Reshaping a nanobody against the ribosomal silencing factor RsfS

The surface this nanobody covers on RsfS, a ribosomal silencing factor from Tissierellia, is a stretch of beta sheet bordered by loops and a helical segment. Nothing here is measured: the structures and outcomes all come from a model that predicts structure.

The target sequence is: MANLQEQIQAITQACQDKKASDIDVLPVGKMTSLTEYFVLASGNSTAQVDAIADAVIEKMEDLGIEPSHRQGQREARWIVLDFGDVIVHIFHREERDYYGLERLWKKDREEDHEED

The starting nanobody is: QVQLVESGGGLVQPGGSLRLSCVDSRSLSRYNPYNWYRQAPGKERELVAALIILDIIKYADSVKGRFTISRDNAKNTVYLQMRDLKPEDTAVYYCNLRRPGSRGEEPWGQGTQVTVSS

Predicted complex (target, then binder):
Amino acid sequence: MANLQEQIQAITQACQDKKASDIDVLPVGKMTSLTEYFVLASGNSTAQVDAIADAVIEKMEDLGIEPSHRQGQREARWIVLDFGDVIVHIFHREERDYYGLERLWKKDREEDHEED
Amino acid sequence: QVQLVESGGGLVQPGGSLRLSCVDSRSLSRYNPYNWYRQAPGKERELVAALIILDIIKYADSVKGRFTISRDNAKNTVYLQMRDLKPEDTAVYYCNLRRPGSRGEEPWGQGTQVTVSS
């Protein structure tokens, strides 16, 4: 089975191949015991969001990994793909900022930046 | 239509505690974020606490260390445990669900009133 770094690289490559924007890898293993990483990506249309999700699923299938949970692909506004150690979130760009995920990144940066 | 029902509000003195409940008529999912908002008279509705996907939690700065969000999947209930309550916590509290795949917010419920007064 592909290691976690290989999985993340396959996911981000699939997102890049479909021209996703705002591709971010968020280490969340300290915030929850249920996974190690989120990978976030955005599309400009529901068609692009759906295509990004299909590409991610196909790339991971090539590694022998199927999602244990899939949600939201019919509407293609916020798609969740749970691959176990990595959860992939594919947003229509209008939905990306709703939960303040960017604020989680700012928190991590502030802690790194303000070392005493 | 998902219907979320808030309860547990009341009148308490400063420093007191309350536990709010949000019952989801459908079963809970760890893939569905649940949020607590509040709205004081003459103010905009503000996020208080979020139970984000896979139990990642976010709090407003004004309630950190005093409020705790949690879930009980067997009871289809999300809780907001409020401690060390202050007059500025007085508001109607609402729970709200955002599901992957939904556009926009679910309809707001009636909320539950919390009043902190000496």
């Amino acid at each position: 089975m592909a290691n976690l770094q290989e999985q993340i690289q396959a996911i981000t490559q699939a997102c890049q191949d479909k021209k996703a924007s705002d591709i971010d890898v968020l280490p969340v293993g300290k915030m929850t015991s249920l996974t190690e990483y989120f990978v976030l990506a955005s599309g400009n249309s529901t068609a692009q969001v759906d295509a990004i999700a299909d590409a991610v699923i196909e790339k991971m299938e090539d590694l022998g990994i199927e999602p244990s949970h899939r949600q939201g692909q019919r509407e293609a506004r916020w798609i969740v793909l749970d691959f176990g150690d990595v959860i992939v979130h594919i947003f229509h760009r209008e939905e990306r900022d709703y939960y303040g995920l960017e604020r989680l990144w700012k928190k991590d940066r502030e802690e790194d930046h303000e070392e005493d | 239509q998902v219907q979320l029902v808030e309860s547990g509000g009341g009148l308490v003195q400063p420093g007191g505690s309350l536990r709010l409940s949000c019952v989801d008529s459908r079963s809970l999912s760890r893939y569905n974020p649940y949020n607590w908002y509040r709205q004081a008279p003459g103010k905009e509705r503000e996020l208080v606490a979020a139970l984000i996907i896979l139990d990642i939690i976010k709090y407003a700065d004004s309630v950190k260390g005093r409020f705790t969000i949690s879930r009980d999947n067997a009871k289809n209930t999300v809780y907001l445990q409020m401690r060390d309550l202050k007059p500025e916590d007085t508001a109607v509290y609402y729970c709200n669900l955002r599901r992957p795949g939904s556009r926009g917010e679910e309809p707001w419920g009636q909320g539950t009133q919390v009043t902190v007064s000496s």

Residues are numbered sequentially along each chain, not by an antibody scheme. Each design makes one substitution in the running best, initially the starting nanobody, and is compared with it.

What does p.Tyr31Gln do in CDR1? The binder's Tyr31 lies against the target's His69 and Asp82 and forms a hydrogen bond with the latter. Predicted affinity falls sharply, and the model cannot place the variant with confidence. Glutamine can form hydrogen bonds too, but it probably lacks the broad surface that the ring offers.

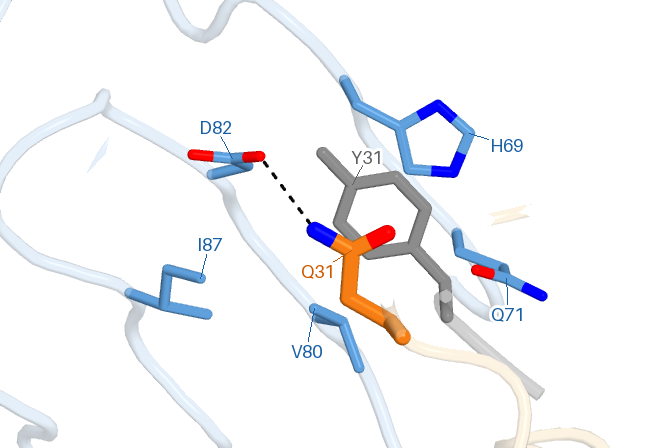
The p.Tyr31Gln substitution, with the old side chain in gray, the new one in orange and target residues including His69 and Asp82 in blue. These views use one predicted model apiece and draw its polar contacts as dashes; some don't hold up in repeat predictions, and the text doesn't count them.

How does p.Ile53Leu fare in CDR2? The binder's Ile53 rests on Trp78, in one of the target's strands. This design is predicted to bind worse, and its position on the target is uncertain. The two side chains are equally large and similarly greasy, so the location of the branch may matter.

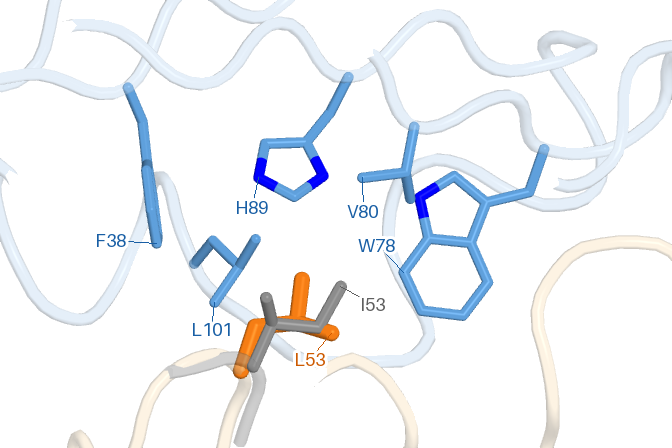
The p.Ile53Leu substitution near the target's Phe38, Trp78 and His89.

What happens with p.Tyr31Ile, which offers a purely hydrophobic side chain where tyrosine meets the target's His69 and Asp82? It is predicted to be very damaging. No reliable complex emerges, but isoleucine has neither a flat ring nor a side-chain donor for the aspartate, which could account for the loss.

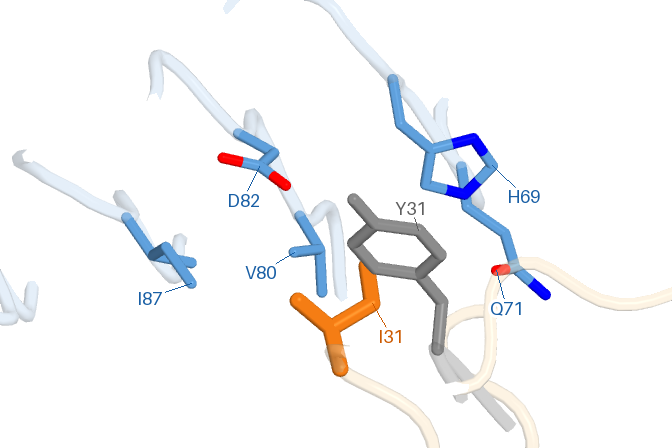
The p.Tyr31Ile substitution beside the target's His69, Val80 and Asp82.

What is the effect of p.Arg103Thr in CDR3? The binder's Arg103 forms a salt bridge with the target's Glu94 while pressing against the like-charged Arg77. The substitution is predicted to be tolerated, with essentially no change, and is not kept. Threonine touches the target's Glu75 instead, and the binder's Pro33 loses contact with the target's Tyr99. Giving up an attraction and a repulsion together may roughly cancel out.

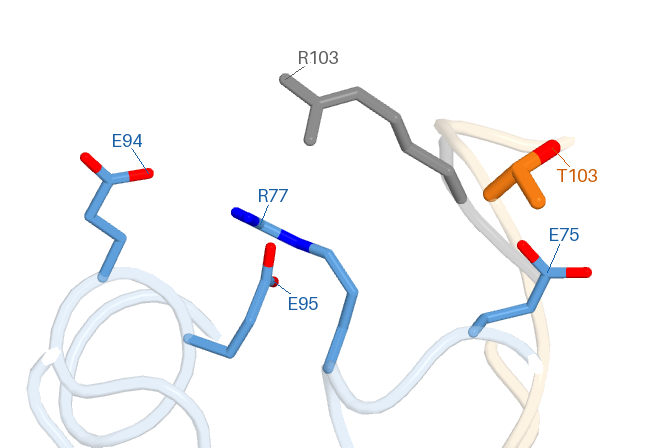
The p.Arg103Thr substitution with the target's Glu75, Arg77 and Glu94.

What about p.Pro100Tyr, also in CDR3? The binder's proline sits against Gln71, Trp78 and Val80 on the target's sheet. The variant is expected to be a weaker binder, and the model does not settle on how it docks. Proline is compact and restricts the backbone, so tyrosine may both crowd the site and loosen the loop.

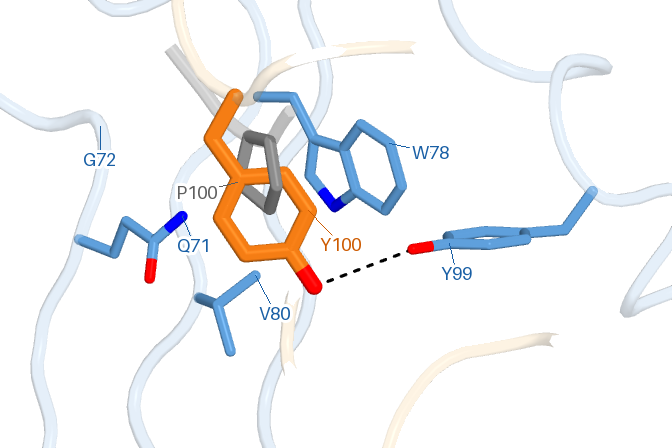
The p.Pro100Tyr substitution facing the target's Gln71, Trp78 and Val80.

How does p.Tyr31His compare, putting a different ring against the target's His69 and Asp82? It is predicted to weaken binding greatly and gives no trustworthy arrangement. Histidine is aromatic and can donate a hydrogen bond, but it is shorter and more polar than tyrosine, and may be unable to cover the same surface while reaching the aspartate.

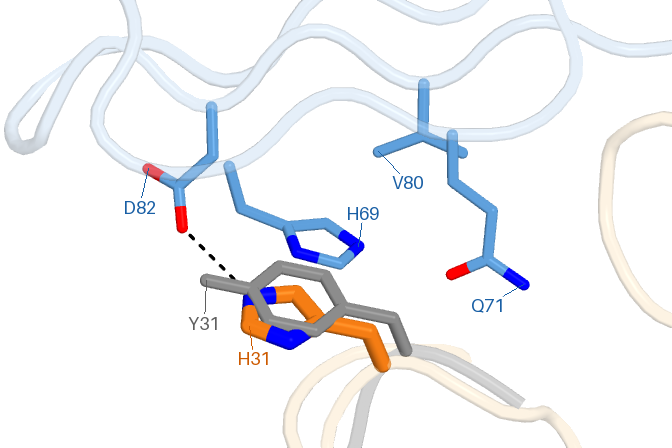
The p.Tyr31His substitution near the target's His69, Gln71 and Asp82.

What follows from p.Ile56Gln in CDR2? The binder's Ile56 nestles among the target's Val28, Met31, Thr32 and Phe38. Predicted affinity falls, and the binding mode becomes doubtful. This patch is largely nonpolar, so an amide would probably shed its water without finding good partners in return.

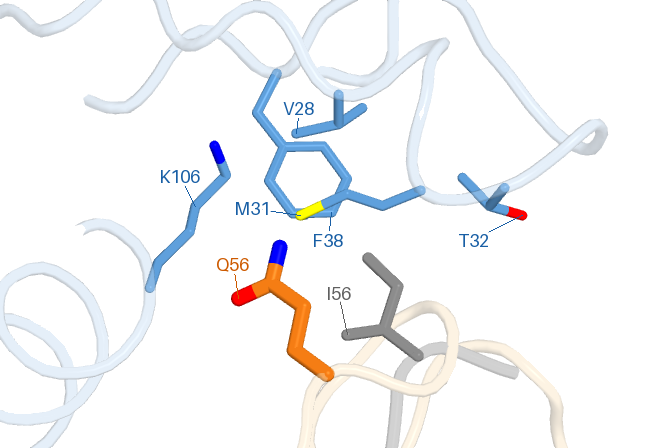
The p.Ile56Gln substitution among the target's Val28, Met31, Thr32 and Phe38.

What does p.Pro100Leu make of the proline's place against the target's Gln71, Trp78 and Val80? This design is predicted to bind worse, with no dependable structure to inspect. Leucine is hydrophobic and smaller than tyrosine, which suggests that a greasy side chain is no replacement for proline's shape.

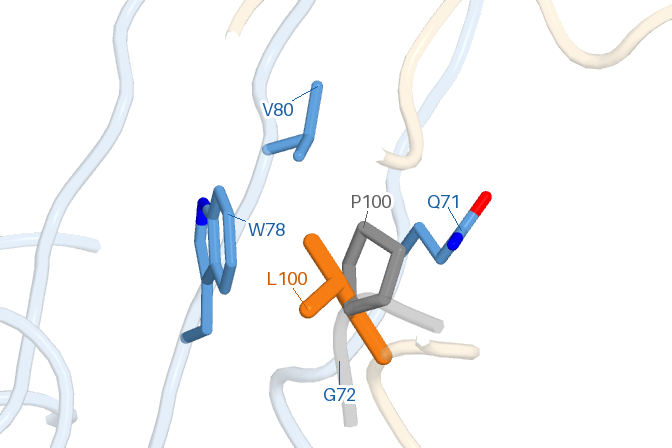
The p.Pro100Leu substitution beside the target's Gln71, Trp78 and Val80.

What happens in CDR1 with p.Pro33Ile? The binder's Pro33 touches the target's Trp78 and Tyr99. The substitution is predicted to be advantageous, and this design becomes the running best. Isoleucine keeps the contact with Trp78 and trades Tyr99 for the target's Leu101, plausibly filling the hydrophobic space between sheet and helix more fully.

Other contacts shift as well. The binder's Tyr31 now reaches the target's Val80, while the binder's Glu105 touches the target's Tyr98 and its Arg98 gains a hydrogen bond to that same tyrosine. The binder's Asn32 loses its hydrogen bond to the target's Gln71, and its Arg98 loses a salt bridge to the target's Glu95.

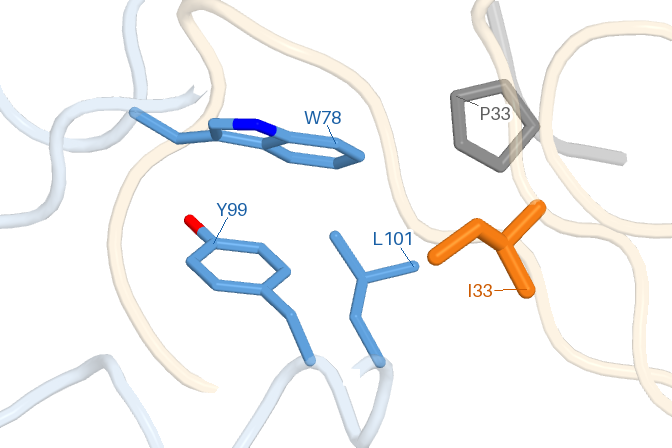
The p.Pro33Ile substitution with the target's Trp78, Tyr99 and Leu101.

How does p.Leu54Met play out in CDR2? The binder's Leu54 contacts the target's Leu34, Thr35 and Ile87, and makes a backbone hydrogen bond to Thr32. Predicted affinity rises, so the methionine joins Ile33 in the running best. It keeps all the same partners, while the binder's Arg98 loses its hydrogen bond to the target's Tyr98. The contacts do not explain the gain, though a flexible, unbranched chain may fit the site more comfortably.

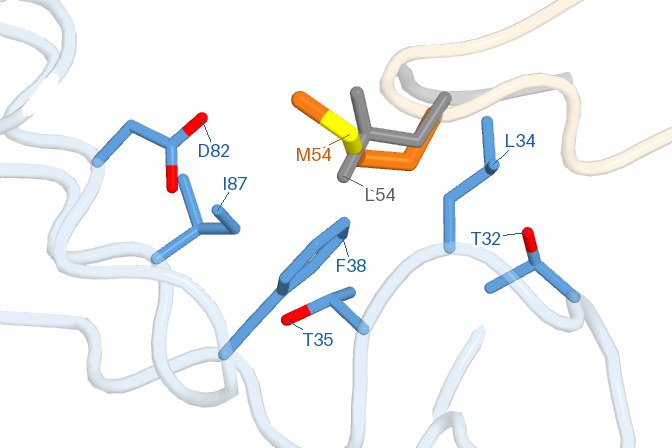
The p.Leu54Met substitution near the target's Thr32, Leu34, Thr35 and Ile87.

In this background, what does p.Tyr31Thr do? The tyrosine now spans the target's His69, Val80 and Asp82, still with its hydrogen bond to Asp82. The variant is expected to be a much weaker binder, and its placement is unresolved. Threonine retains a hydroxyl but holds it close to the backbone. Together with glutamine, isoleucine and histidine, it suggests that this site needs tyrosine's combination of ring, reach and polar tip.

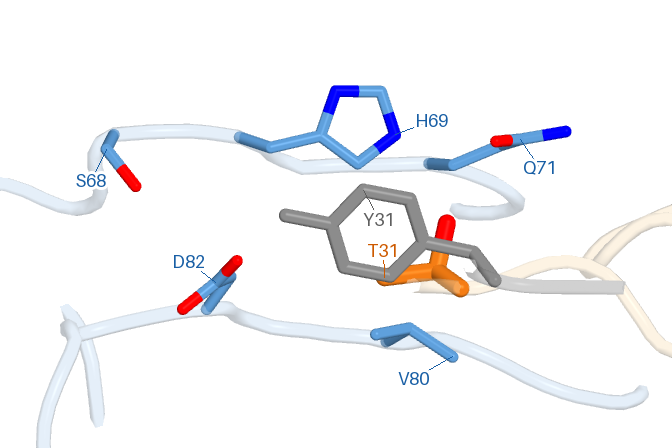
The p.Tyr31Thr substitution beside the target's His69, Val80 and Asp82.

How does the small, branched side chain of p.Pro100Val fare? The binder's Pro100 still meets the target's Gln71, Trp78 and Val80, and now also has a backbone hydrogen bond to Gln71. Predicted affinity drops steeply, and the model is unsure where the nanobody sits. Valine is close to proline in size, so bulk alone is unlikely to explain the results at this position.

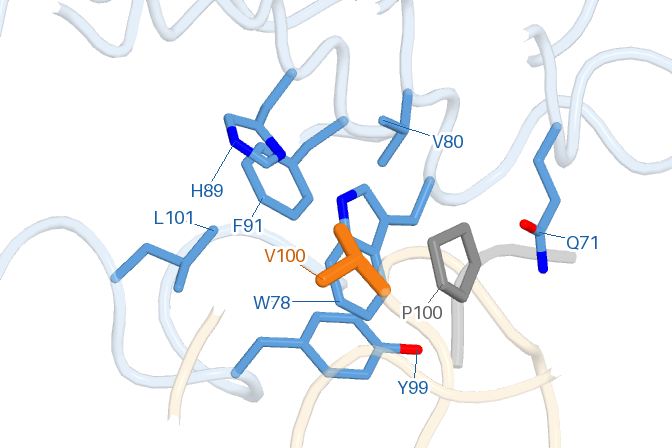
The p.Pro100Val variant laid onto the earlier design's pose, near the target's Gln71, Trp78 and Val80.

And p.Pro100Lys, which brings a long, charged chain to proline's spot by the target's Gln71, Trp78 and Val80? It is predicted to be highly damaging and yields no convincing complex. None of those three residues offers an opposite charge, and lysine presumably gives up the same backbone restraint as the other replacements.

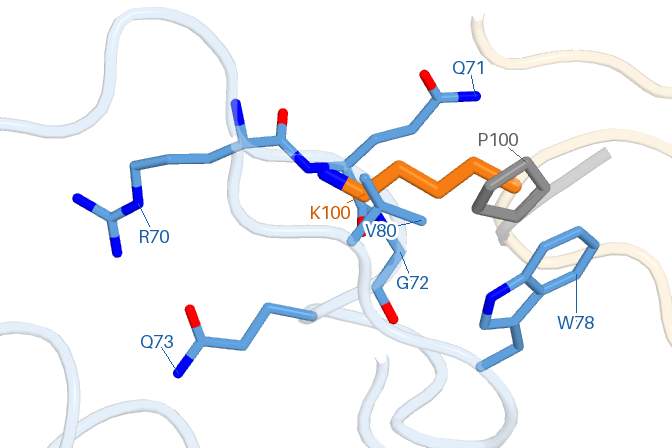
The p.Pro100Lys variant laid onto the earlier design's pose, with the target's Gln71, Gly72, Trp78 and Val80.

What does p.Ile56Asn do where isoleucine meets the target's Val28, Met31, Thr32 and Phe38? This design is predicted to bind far worse. Asparagine holds on to Met31 alone, although the binder's Ile53 picks up a contact with the target's Leu101. As with glutamine, a polar amide appears to be a poor match for this hydrophobic patch.

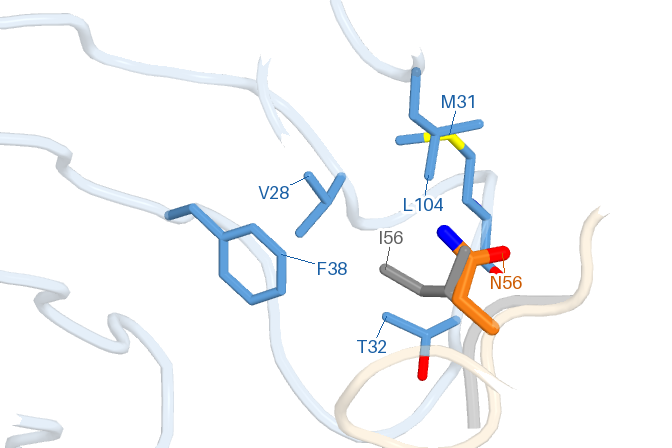
The p.Ile56Asn substitution with the target's Val28, Met31, Thr32 and Phe38.

What is the effect of p.Met54Ile? The binder's methionine lies against the target's Leu34, Thr35 and Ile87, with its backbone bonded to Thr32. The substitution is predicted to weaken binding, so methionine stays. Isoleucine preserves the hydrogen bond and the contacts with Leu34 and Ile87, and exchanges Thr35 for Thr32 and Phe38. Both branched residues trail methionine here, which points to shape or flexibility mattering beyond hydrophobicity.

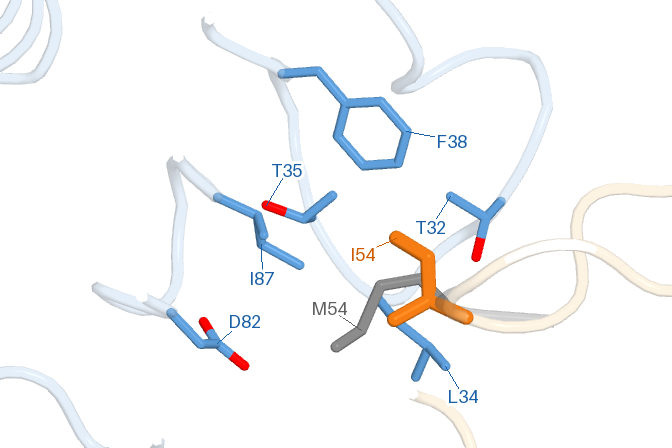
The p.Met54Ile substitution among the target's Thr32, Leu34, Thr35, Phe38 and Ile87.

How does p.Pro100Leu behave alongside Ile33 and Met54? Here it replaces a proline that touches the target's Gln71, Trp78 and Val80 and is hydrogen bonded to Gln71 through its backbone. Predicted affinity falls a long way, further than with the same substitution earlier, and the docking is again uncertain. Aromatic, aliphatic and charged replacements all lack proline's closed ring, which may be what holds this loop in position.

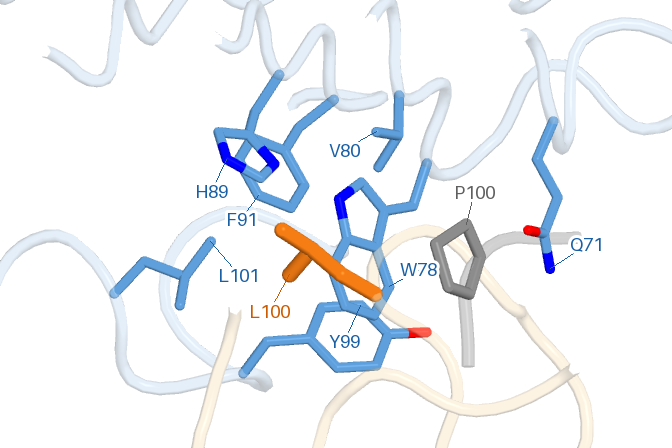
The p.Pro100Leu variant laid onto the earlier design's pose, beside the target's Gln71, Trp78 and Val80.

What comes of p.Arg98Met in CDR3? The binder's Arg98 leans on the target's helical Tyr98 and Tyr99, having lost its salt bridge and hydrogen bond in earlier designs. The change is predicted to strengthen binding and is carried forward. Methionine keeps both tyrosine contacts, though the binder's Gly101 loses a backbone hydrogen bond to the target's Trp78. The likely benefit is that methionine covers the rings without bringing an unpaired charge into the interface.

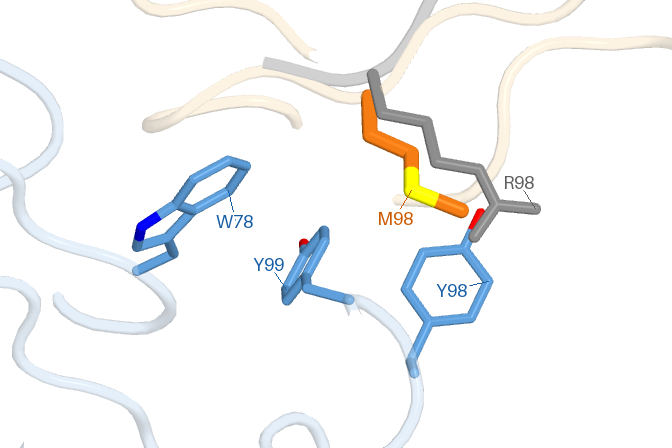
The p.Arg98Met substitution with the target's Trp78, Tyr98 and Tyr99.

The best design overall combines p.Pro33Ile, p.Leu54Met and p.Arg98Met. It is predicted to bind far better than the starting nanobody, and its interface is modelled with confidence.

Its sequence is: QVQLVESGGGLVQPGGSLRLSCVDSRSLSRYNIYNWYRQAPGKERELVAALIIMDIIKYADSVKGRFTISRDNAKNTVYLQMRDLKPEDTAVYYCNLMRPGSRGEEPWGQGTQVTVSS

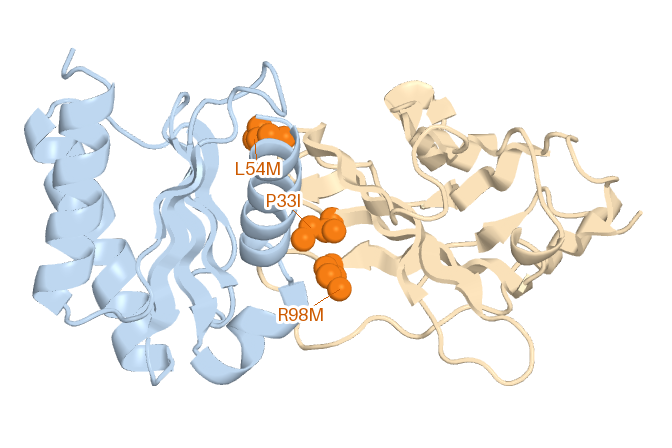
The whole final complex, with the target in pale blue, the binder in pale orange and the side chains that differ from the start as orange spheres.

Against RsfS, the predictions favor a largely hydrophobic interface built from particular shapes. On the sheet, they favor the binder's Tyr31 across the target's His69, Val80 and Asp82, its Pro100 against Gln71, Trp78 and Val80, and isoleucines at binder positions 33 and 53 against Trp78. Toward the target's loop, they favor flexible methionine at binder position 54, by Leu34, Thr35 and Ile87, and isoleucine at 56, by Val28, Met31 and Phe38. At the helix, uncharged methionine at binder position 98 suits the target's Tyr98 and Tyr99, while position 103 accepts either arginine or threonine.

The predictions argue against replacing the binder's Tyr31 or Pro100, putting an amide at 56, using a branched side chain at 54, or assuming that leucine can stand in for isoleucine at 53.